# Designing a minibinder for SsrA-binding protein

The target is SsrA-binding protein from Sphingopyxis alaskensis, a partner of tmRNA in the rescue of stalled bacterial ribosomes. The site spans helices, strands and loops, and mixes positively charged side chains with nonpolar patches.

Target sequence: MVRPQSAAEFDKKKVVAENRRARFDYAIEQVFEAGIALQGTEVKSLRFGEGTIAESYAEVNGGEVWLINANIPEFSHGNRFNHEPKRPRKLLLNWREINKLHAGVARQGMTLVPLSVYFNSRGRAKVELALAKGKKAHDKRESIKERDWKRDKQRLLKDRG

The starting design is an 80-residue minibinder: DILDEIDELIEEEDYDEAAYVLSDYFDDKLADTDDDIPEFYFDIDGIFRIYTFSGDDGSPVDYETVSISELIEIARRLVQ

Co-folded model of the target and the binder:
Amino acid sequence: MVRPQSAAEFDKKKVVAENRRARFDYAIEQVFEAGIALQGTEVKSLRFGEGTIAESYAEVNGGEVWLINANIPEFSHGNRFNHEPKRPRKLLLNWREINKLHAGVARQGMTLVPLSVYFNSRGRAKVELALAKGKKAHDKRESIKERDWKRDKQRLLKDRG
Amino acid sequence: DILDEIDELIEEEDYDEAAYVLSDYFDDKLADTDDDIPEFYFDIDGIFRIYTFSGDDGSPVDYETVSISELIEIARRLVQ
Repeated sequence: MVRPQSAAEFDKKKVVAENRRARFDYAIEQVFEAGIALQGTEVKSLRFGEGTIAESYAEVNGGEVWLINANIPEFSHGNRFNHEPKRPRKLLLNWREINKLHAGVARQGMTLVPLSVYFNSRGRAKVELALAKGKKAHDKRESIKERDWKRDKQRLLKDRG
Repeated sequence: DILDEIDELIEEEDYDEAAYVLSDYFDDKLADTDDDIPEFYFDIDGIFRIYTFSGDDGSPVDYETVSISELIEIARRLVQ
């Protein structure tokens, strides 16, 4: 569940992984804050800023939501057992939220896209999860190419910065 | 007072809201402490799941499942 946070709480939020491409690739319909079931070594890796979610997604399976293909590298070098870097990870959500995500995927053809992994102001790892509709690349590019040659040239040639 | 609110939510079968209210309560209550922090979730299986995280580094320190009828007793212990 995403709600407004106070300025003080927002300032303490610490983003450790981000999918910056997602906002270009998807139309975001709703965003949820999910907990994530991590192992201790995964928490340590994330605290050192190691983790990527750009190729990750989430899916609803068995009444649970799973983060798939997120990479949290092993934490300590040359030592004992660590976590498996790309293991599936359970996202922690309430039943009402899971139902909404499932309905979006199953009935509206939406995709569950992780936007960021962060530590909240209390030091717990959270995932910003989007319920989103994909923008078909060729459809978007075809529409732009078909109608607005001057808009494309104007943006490319007059870039402010 | 929080326990009265949870009792009312359970009586109304609003279990998701009970989990949310409890999680928010402890998030606020323990904000300036190093105490371990519980998060409550209501699952498709009709039970509550409680994940407890270290107040120090956010690592998981405990996990338990709690029936609807047991939730109040667990909440009362943690509120103290």

Every structure and binding outcome described here is computed, not measured. Each mutant is built from the best design so far and compared with it.

## 1. Ile72Val

Trimming the binder's Ile72 to valine is predicted to weaken binding greatly. Neither version of this third-helix residue keeps contact with the target, yet binder Asp27 loses its salt bridge and backbone hydrogen bond to target Arg122. The missing methyl group may matter to the binder's own fold.

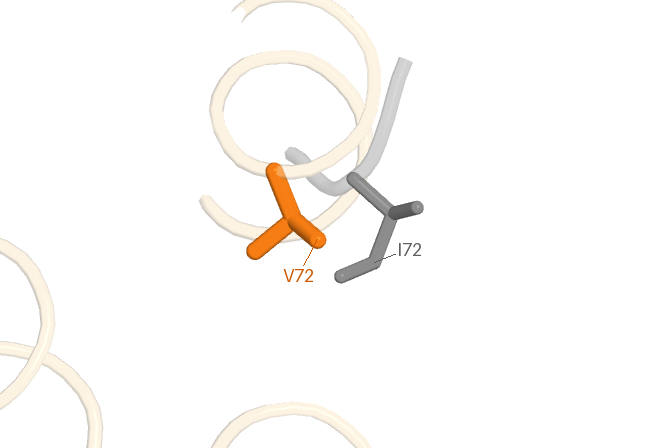
Ile72Val, with the old side chain gray and the new one orange; target residues, blue in these close-ups, are too distant to appear. Dashes in these pictures mark polar contacts in a single prediction; a bond that most other predictions lack is treated as absent in the text.

## 2. Gly58Ser

With Gly58Ser, predicted affinity falls sharply. The binder's loop glycine only grazes target Val43, Arg47 and Gly123, whereas serine rests against Val43 and Arg124. The binder shifts, its Asp16 gaining a salt bridge to target Arg96 and its Asp57 losing a backbone hydrogen bond to target Arg47. Perhaps this loop has little room for a side chain.

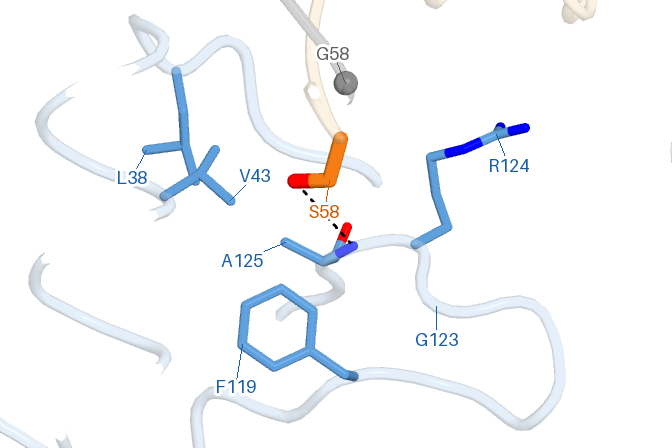
Gly58Ser near target Val43, Gly123 and Arg124.

## 3. Asp16Tyr, Ala31Asn and Phe40Leu

This mutant scores far below the starting design and cannot be placed reliably on the target. Originally, binder Asp16 meets target Asn94 and hydrogen-bonds to the Arg96 backbone, binder Ala31 touches target Arg122, and binder Phe40 brushes Asn94. A bulky tyrosine could crowd the first spot, but the three effects cannot be separated.

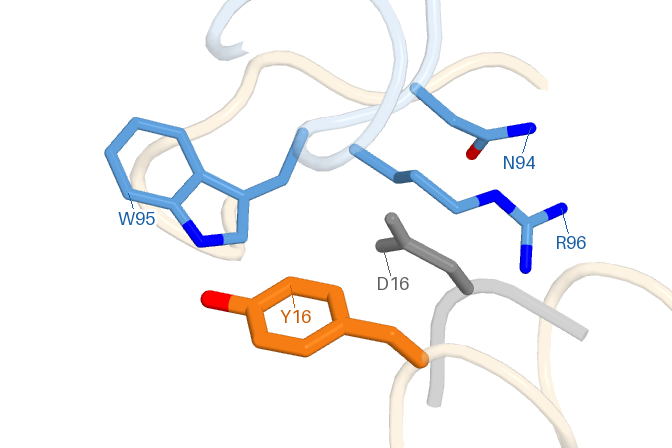
Asp16Tyr beside target Asn94, Trp95 and Arg96.

## 4. Glu17Lys

Glu17Lys is expected to be a much weaker binder, with no dependable position on the target. Glu17, in the binder's second helix, has no lasting target contact in the starting design. Adding positive charge near a basic surface may be unfavorable even without direct contact.

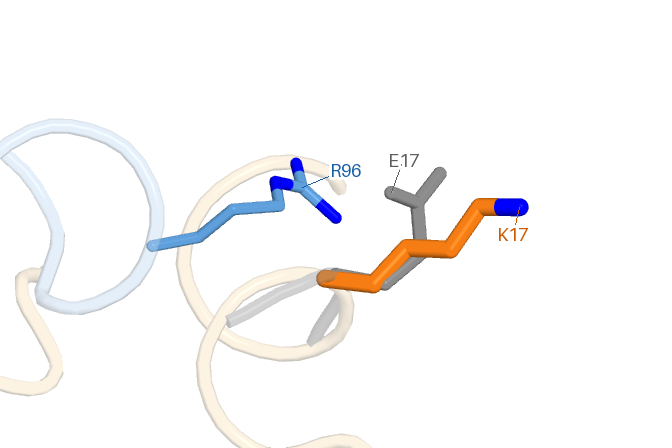
Glu17Lys near target Arg96.

## 5. Tyr20His, Asp28Trp and Ser59Leu

Together these substitutions are predicted to diminish binding severely, leaving the arrangement of the complex uncertain. Before the change, binder Tyr20 lies against target Met1, while binder Asp28 skims target Arg122 and binder Ser59 skims target Gly40 and Val43. Two small polar residues become large and hydrophobic, though neither can be singled out.

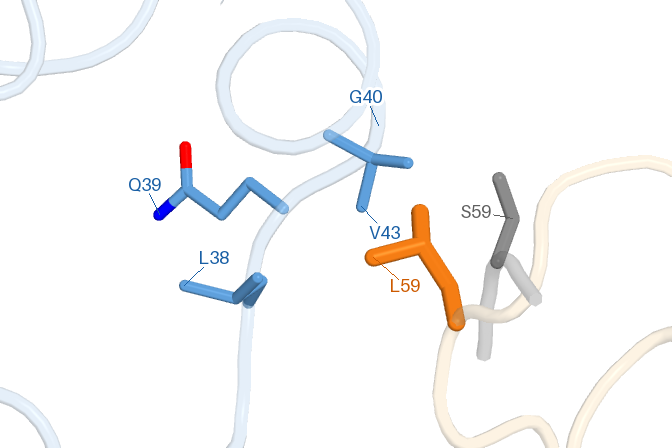
Ser59Leu beside target Leu38, Gln39, Gly40 and Val43.

## 6. Ala31Asp, Asp57Leu and Gly58Tyr

Predicted affinity falls steeply for this combination, and no trustworthy binding mode emerges. It alters the binder's Ala31 contact with target Arg122 and the loop where binder Asp57 makes its backbone hydrogen bond to target Arg47. Crowding at position 58 would fit the serine result, although the other substitutions may contribute.

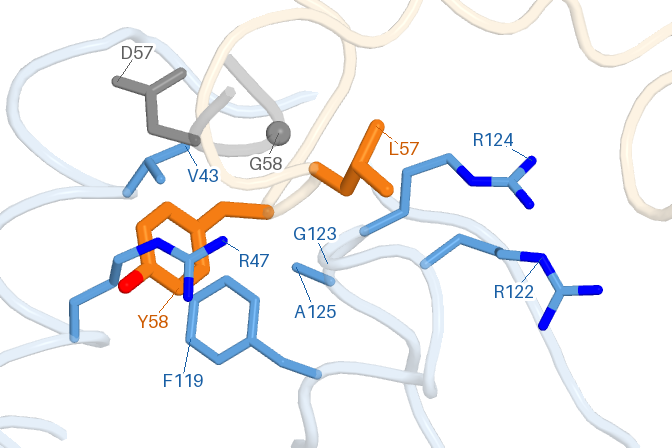
Gly58Tyr and Asp57Leu near target Val43, Arg47 and Arg124.

## 7. Tyr51Gly

The Tyr51Gly mutant scores far below the starting design. From the binder's second strand, tyrosine hydrogen-bonds to target Lys90 and leans on Leu92. Glycine offers neither a ring nor a hydroxyl and tends to destabilize strands, which may explain why the mutant has no reliable placement.

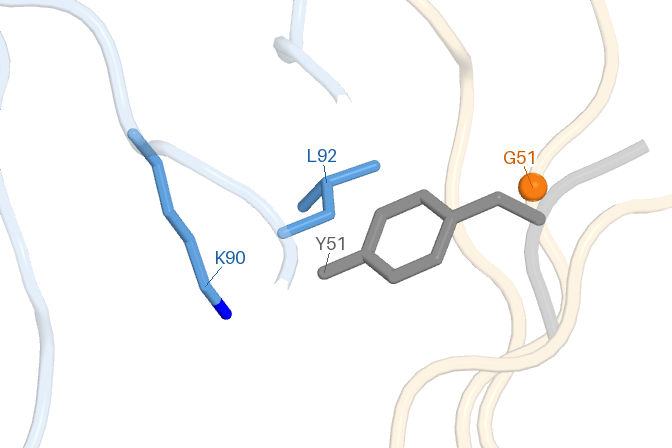
Tyr51Gly opposite target Lys90 and Leu92.

## 8. Glu17Asp, Phe53Trp and Ser59Thr

These three substitutions are predicted to weaken binding markedly, and the binder's position becomes unclear. Of the original residues, only binder Phe53 has a firm contact, against target Arg124. Tryptophan might fit that space poorly, but it is not tested alone.

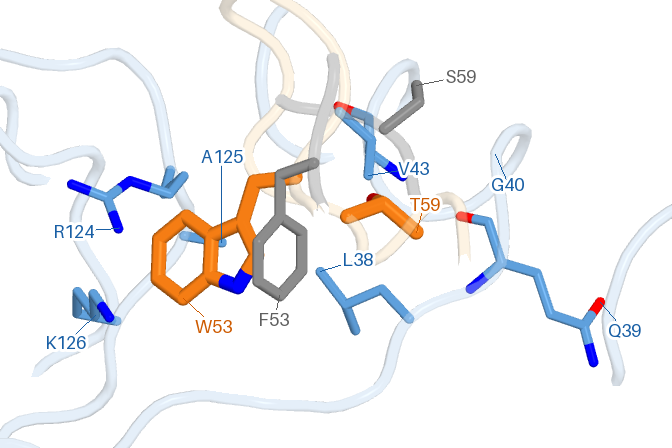
Phe53Trp and Ser59Thr with target Gln39, Val43, Arg124 and Lys126.

## 9. Tyr41Gln

Tyr41Gln brings a large fall in predicted affinity. Tyrosine on the binder's first strand covers target Leu92 and Leu93, and with glutamine no convincing complex forms. A flexible polar side chain is probably a poor replacement for a broad ring on this nonpolar patch.

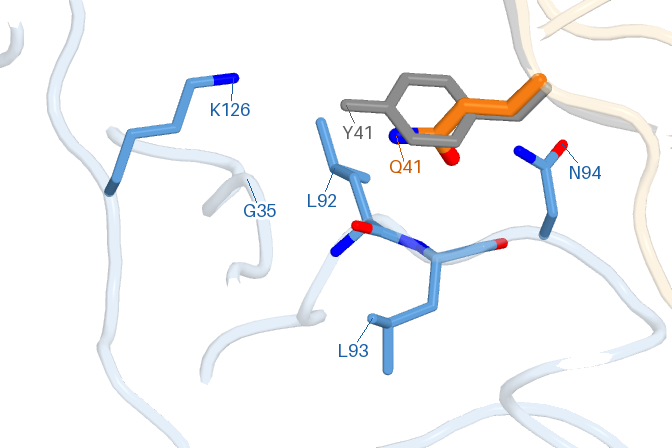
Tyr41Gln near target Leu92, Leu93 and Asn94.

## 10. Ala19Gln

Replacing Ala19 with glutamine is expected to give a far weaker binder, again without a settled position. The alanine, in the binder's second helix, only brushes target Asn94. That contact explains little, though a longer side chain might crowd the interface or the binder's core.

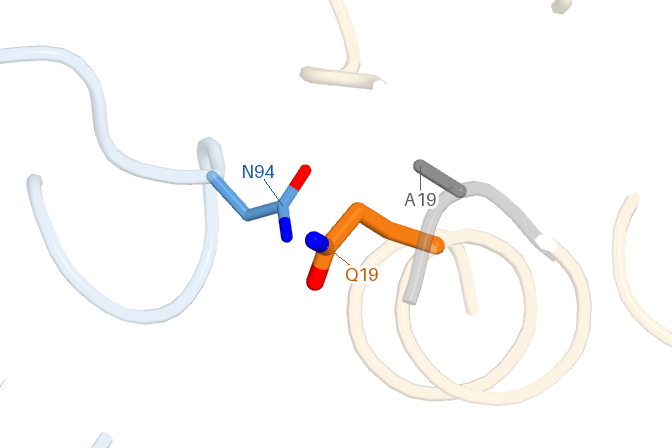
Ala19Gln near target Asn94.

## 11. Asp24Lys

Asp24Lys scores below the starting design. Aspartate in the binder's second helix lightly touches target Arg3, while lysine keeps no target contact. Losing a weak electrostatic attraction is a possible cause.

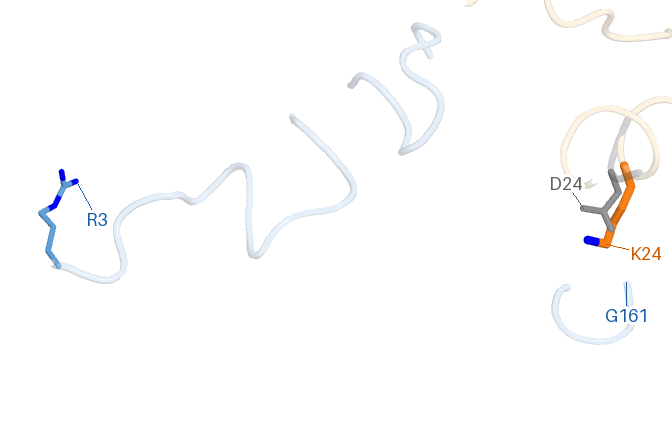
Asp24Lys with target Arg3 and Gly161.

## 12. Asp27Arg

Swapping Asp27 for arginine is predicted to diminish binding greatly. The binder's aspartate forms salt bridges with target Arg122 and Arg124, and the mutant cannot be docked with confidence. Putting a positive charge where two arginines had a negative partner probably turns attraction into repulsion.

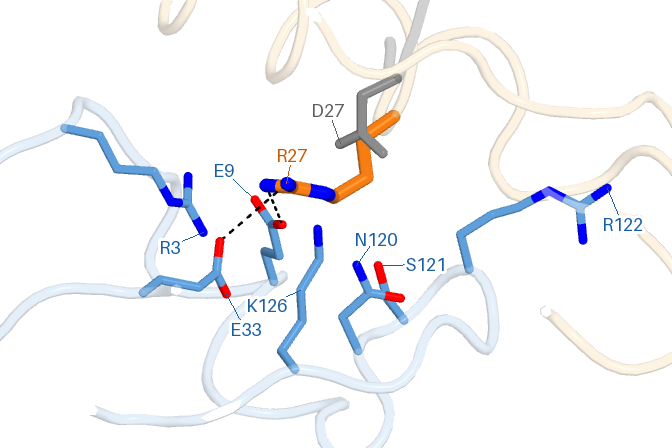
Asp27Arg near target Asn120, Ser121, Arg122 and Lys126.

## 13. Phe40Asn

For Phe40Asn, predicted affinity falls a long way and the binding mode is unresolved. This residue of the binder's first strand scarcely reaches target Asn94, so lost contact is an unlikely explanation. The ring may instead support the binder's fold, consistent with the leucine in mutant 3.

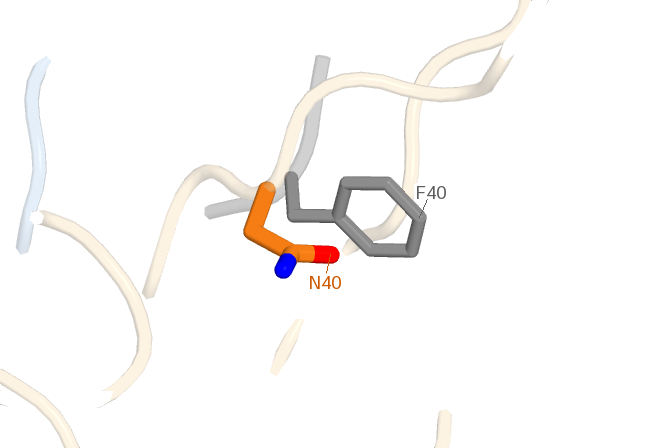
Phe40Asn, with no target residue close enough to draw.

## 14. Asp24Glu, Asp27Met and Ile37Thr

This trio scores far below the starting design. Binder Glu24 has no lasting contact, Met27 cannot form the salt bridges to target Arg122 and Arg124, and Thr37 only grazes Arg124, where isoleucine lay against both arginines.

The binder shifts, gaining a hydrogen bond from its Tyr41 to target Lys126 but losing the one from its Asp16 to the target Arg96 backbone. The lost charge at position 27 is a plausible contributor, though not isolated here.

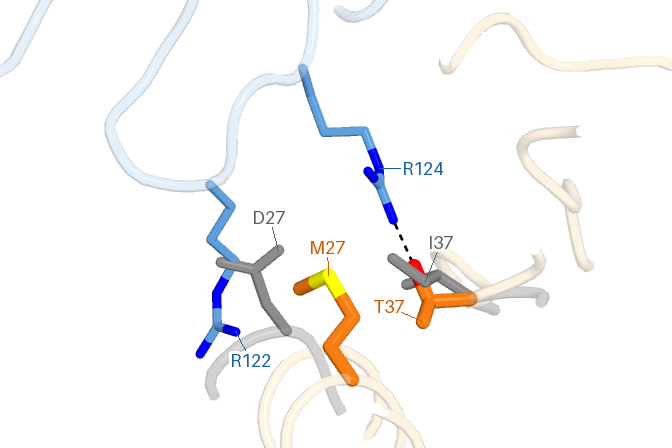
Asp27Met and Ile37Thr beside target Arg122 and Arg124.

## 15. Tyr51Arg

With arginine replacing Tyr51, the design is expected to be a much weaker binder, and its placement is uncertain. Arginine removes the ring from target Leu92 and brings positive charge toward Lys90. Alongside the glycine result, this suggests that tyrosine's particular shape and hydrogen bonding matter.

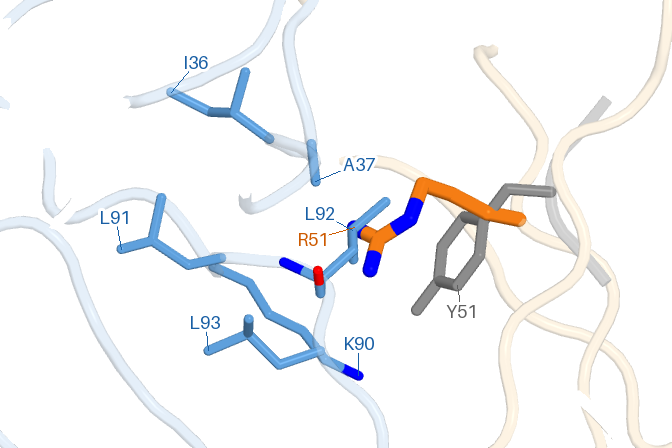
Tyr51Arg near target Ala37, Lys90 and Leu92.

## 16. Arg49Glu

Arg49Glu is predicted to strengthen binding. Arginine on the binder's second strand sits close to the like charge of target Lys90, whereas glutamate forms a salt bridge with it. Exchanging repulsion for attraction apparently outweighs the loss of binder Asp27's backbone hydrogen bond to target Arg122. This mutant becomes the best design so far, and Glu49 carries forward.

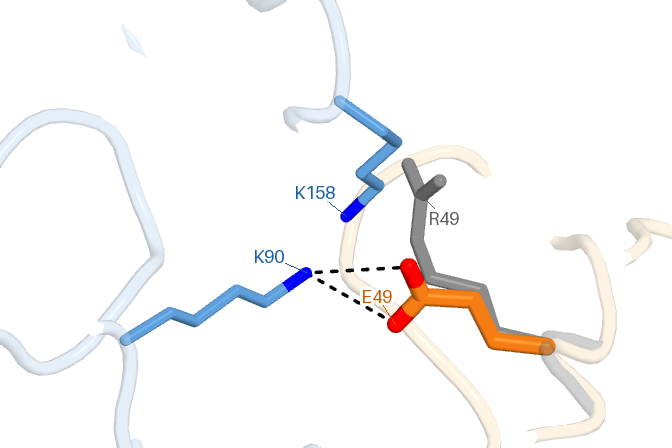
Arg49Glu with target Lys90 and Lys158.

## 17. Asp57Pro

Adding Asp57Pro scores far below the Arg49Glu design. The backbone hydrogen bond from this binder loop to target Arg47 gives way to a glancing contact, and the binder shifts. Its Asp56 gains a salt bridge to Arg47, but its Asp14 loses one to target Arg96, and its Asp16 loses contacts with target Asn94 and Trp95. Proline's rigid backbone may distort the loop, and the substitution is dropped.

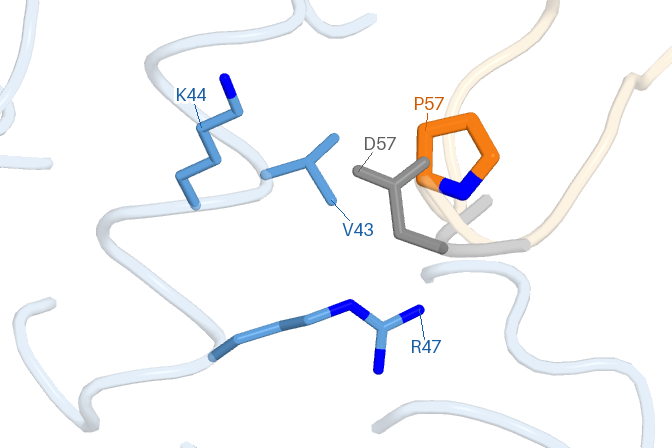
Asp57Pro near target Val43, Lys44 and Arg47.

## 18. Asp16Ser, Tyr20Lys and Pro60Val

With these three substitutions, predicted affinity rises above that of the Arg49Glu design, and all are kept. Binder Ser16 retains aspartate's contacts with target Asn94 and Arg96, including the hydrogen bond to the Arg96 backbone, but not the one to Trp95. Binder Lys20 just brushes Asn94, where tyrosine also grazed target Met1 and Arg3.

Binder Pro60 lay against target Leu38 and Gln39. Valine instead touches Ala37 and forms a backbone-to-backbone hydrogen bond with Leu38. Unlike proline, valine has a backbone NH to donate, an appealing explanation, though no mutant isolates it.

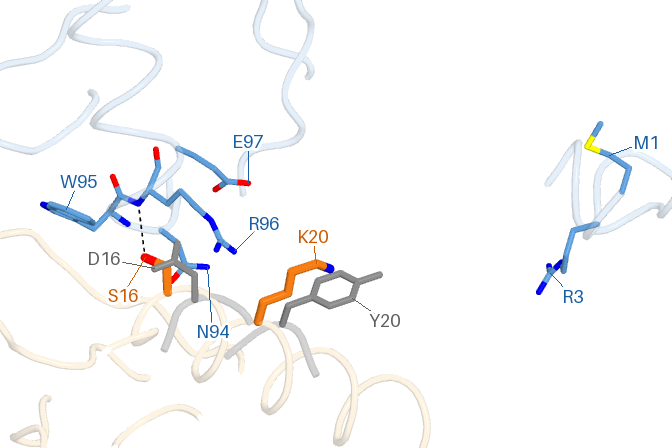
Asp16Ser and Tyr20Lys near target Met1, Arg3, Asn94 and Arg96.

## What the predictions favor

The best design overall carries Asp16Ser, Tyr20Lys, Arg49Glu and Pro60Val. It scores far above the start, with a confidently predicted interface.

Final sequence: DILDEIDELIEEEDYSEAAKVLSDYFDDKLADTDDDIPEFYFDIDGIFEIYTFSGDDGSVVDYETVSISELIEIARRLVQ

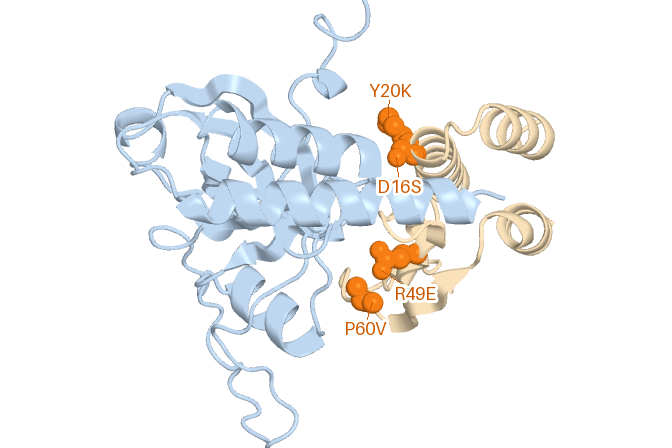
The final complex, with the target pale blue, the binder pale orange and the substituted side chains as orange spheres.

The predictions favor acidic side chains facing the target's positive charges. Binder Asp27 pairs with target Arg122 and Arg124, binder Glu39 with Arg124 and Lys126, binder Glu49 with Lys90, and binder Asp14 and Glu17 with Arg96.

They also favor aromatic and nonpolar cover. Binder Tyr41 sits on target Leu92 and Leu93, and binder Tyr51 on Ala37 and Leu92 while hydrogen-bonding to Lys90. Binder Ile37 and Phe53 lie against target Arg124, and binder Ile44 against Gly63 and Trp95. Hydrogen bonds involving the backbone link binder Phe42 to target Asn94 and Trp95, Ser16 to target Arg96, Asp57 to target Arg47, and Val60 to target Leu38.

In the binder, the predictions argue against positive charge at positions 17, 24, 27, 49 and 51, proline at 57, and larger residues at Ala19 or Gly58. They also favor keeping Phe40 and Ile72, which make little or no target contact but may support the fold that presents this interface.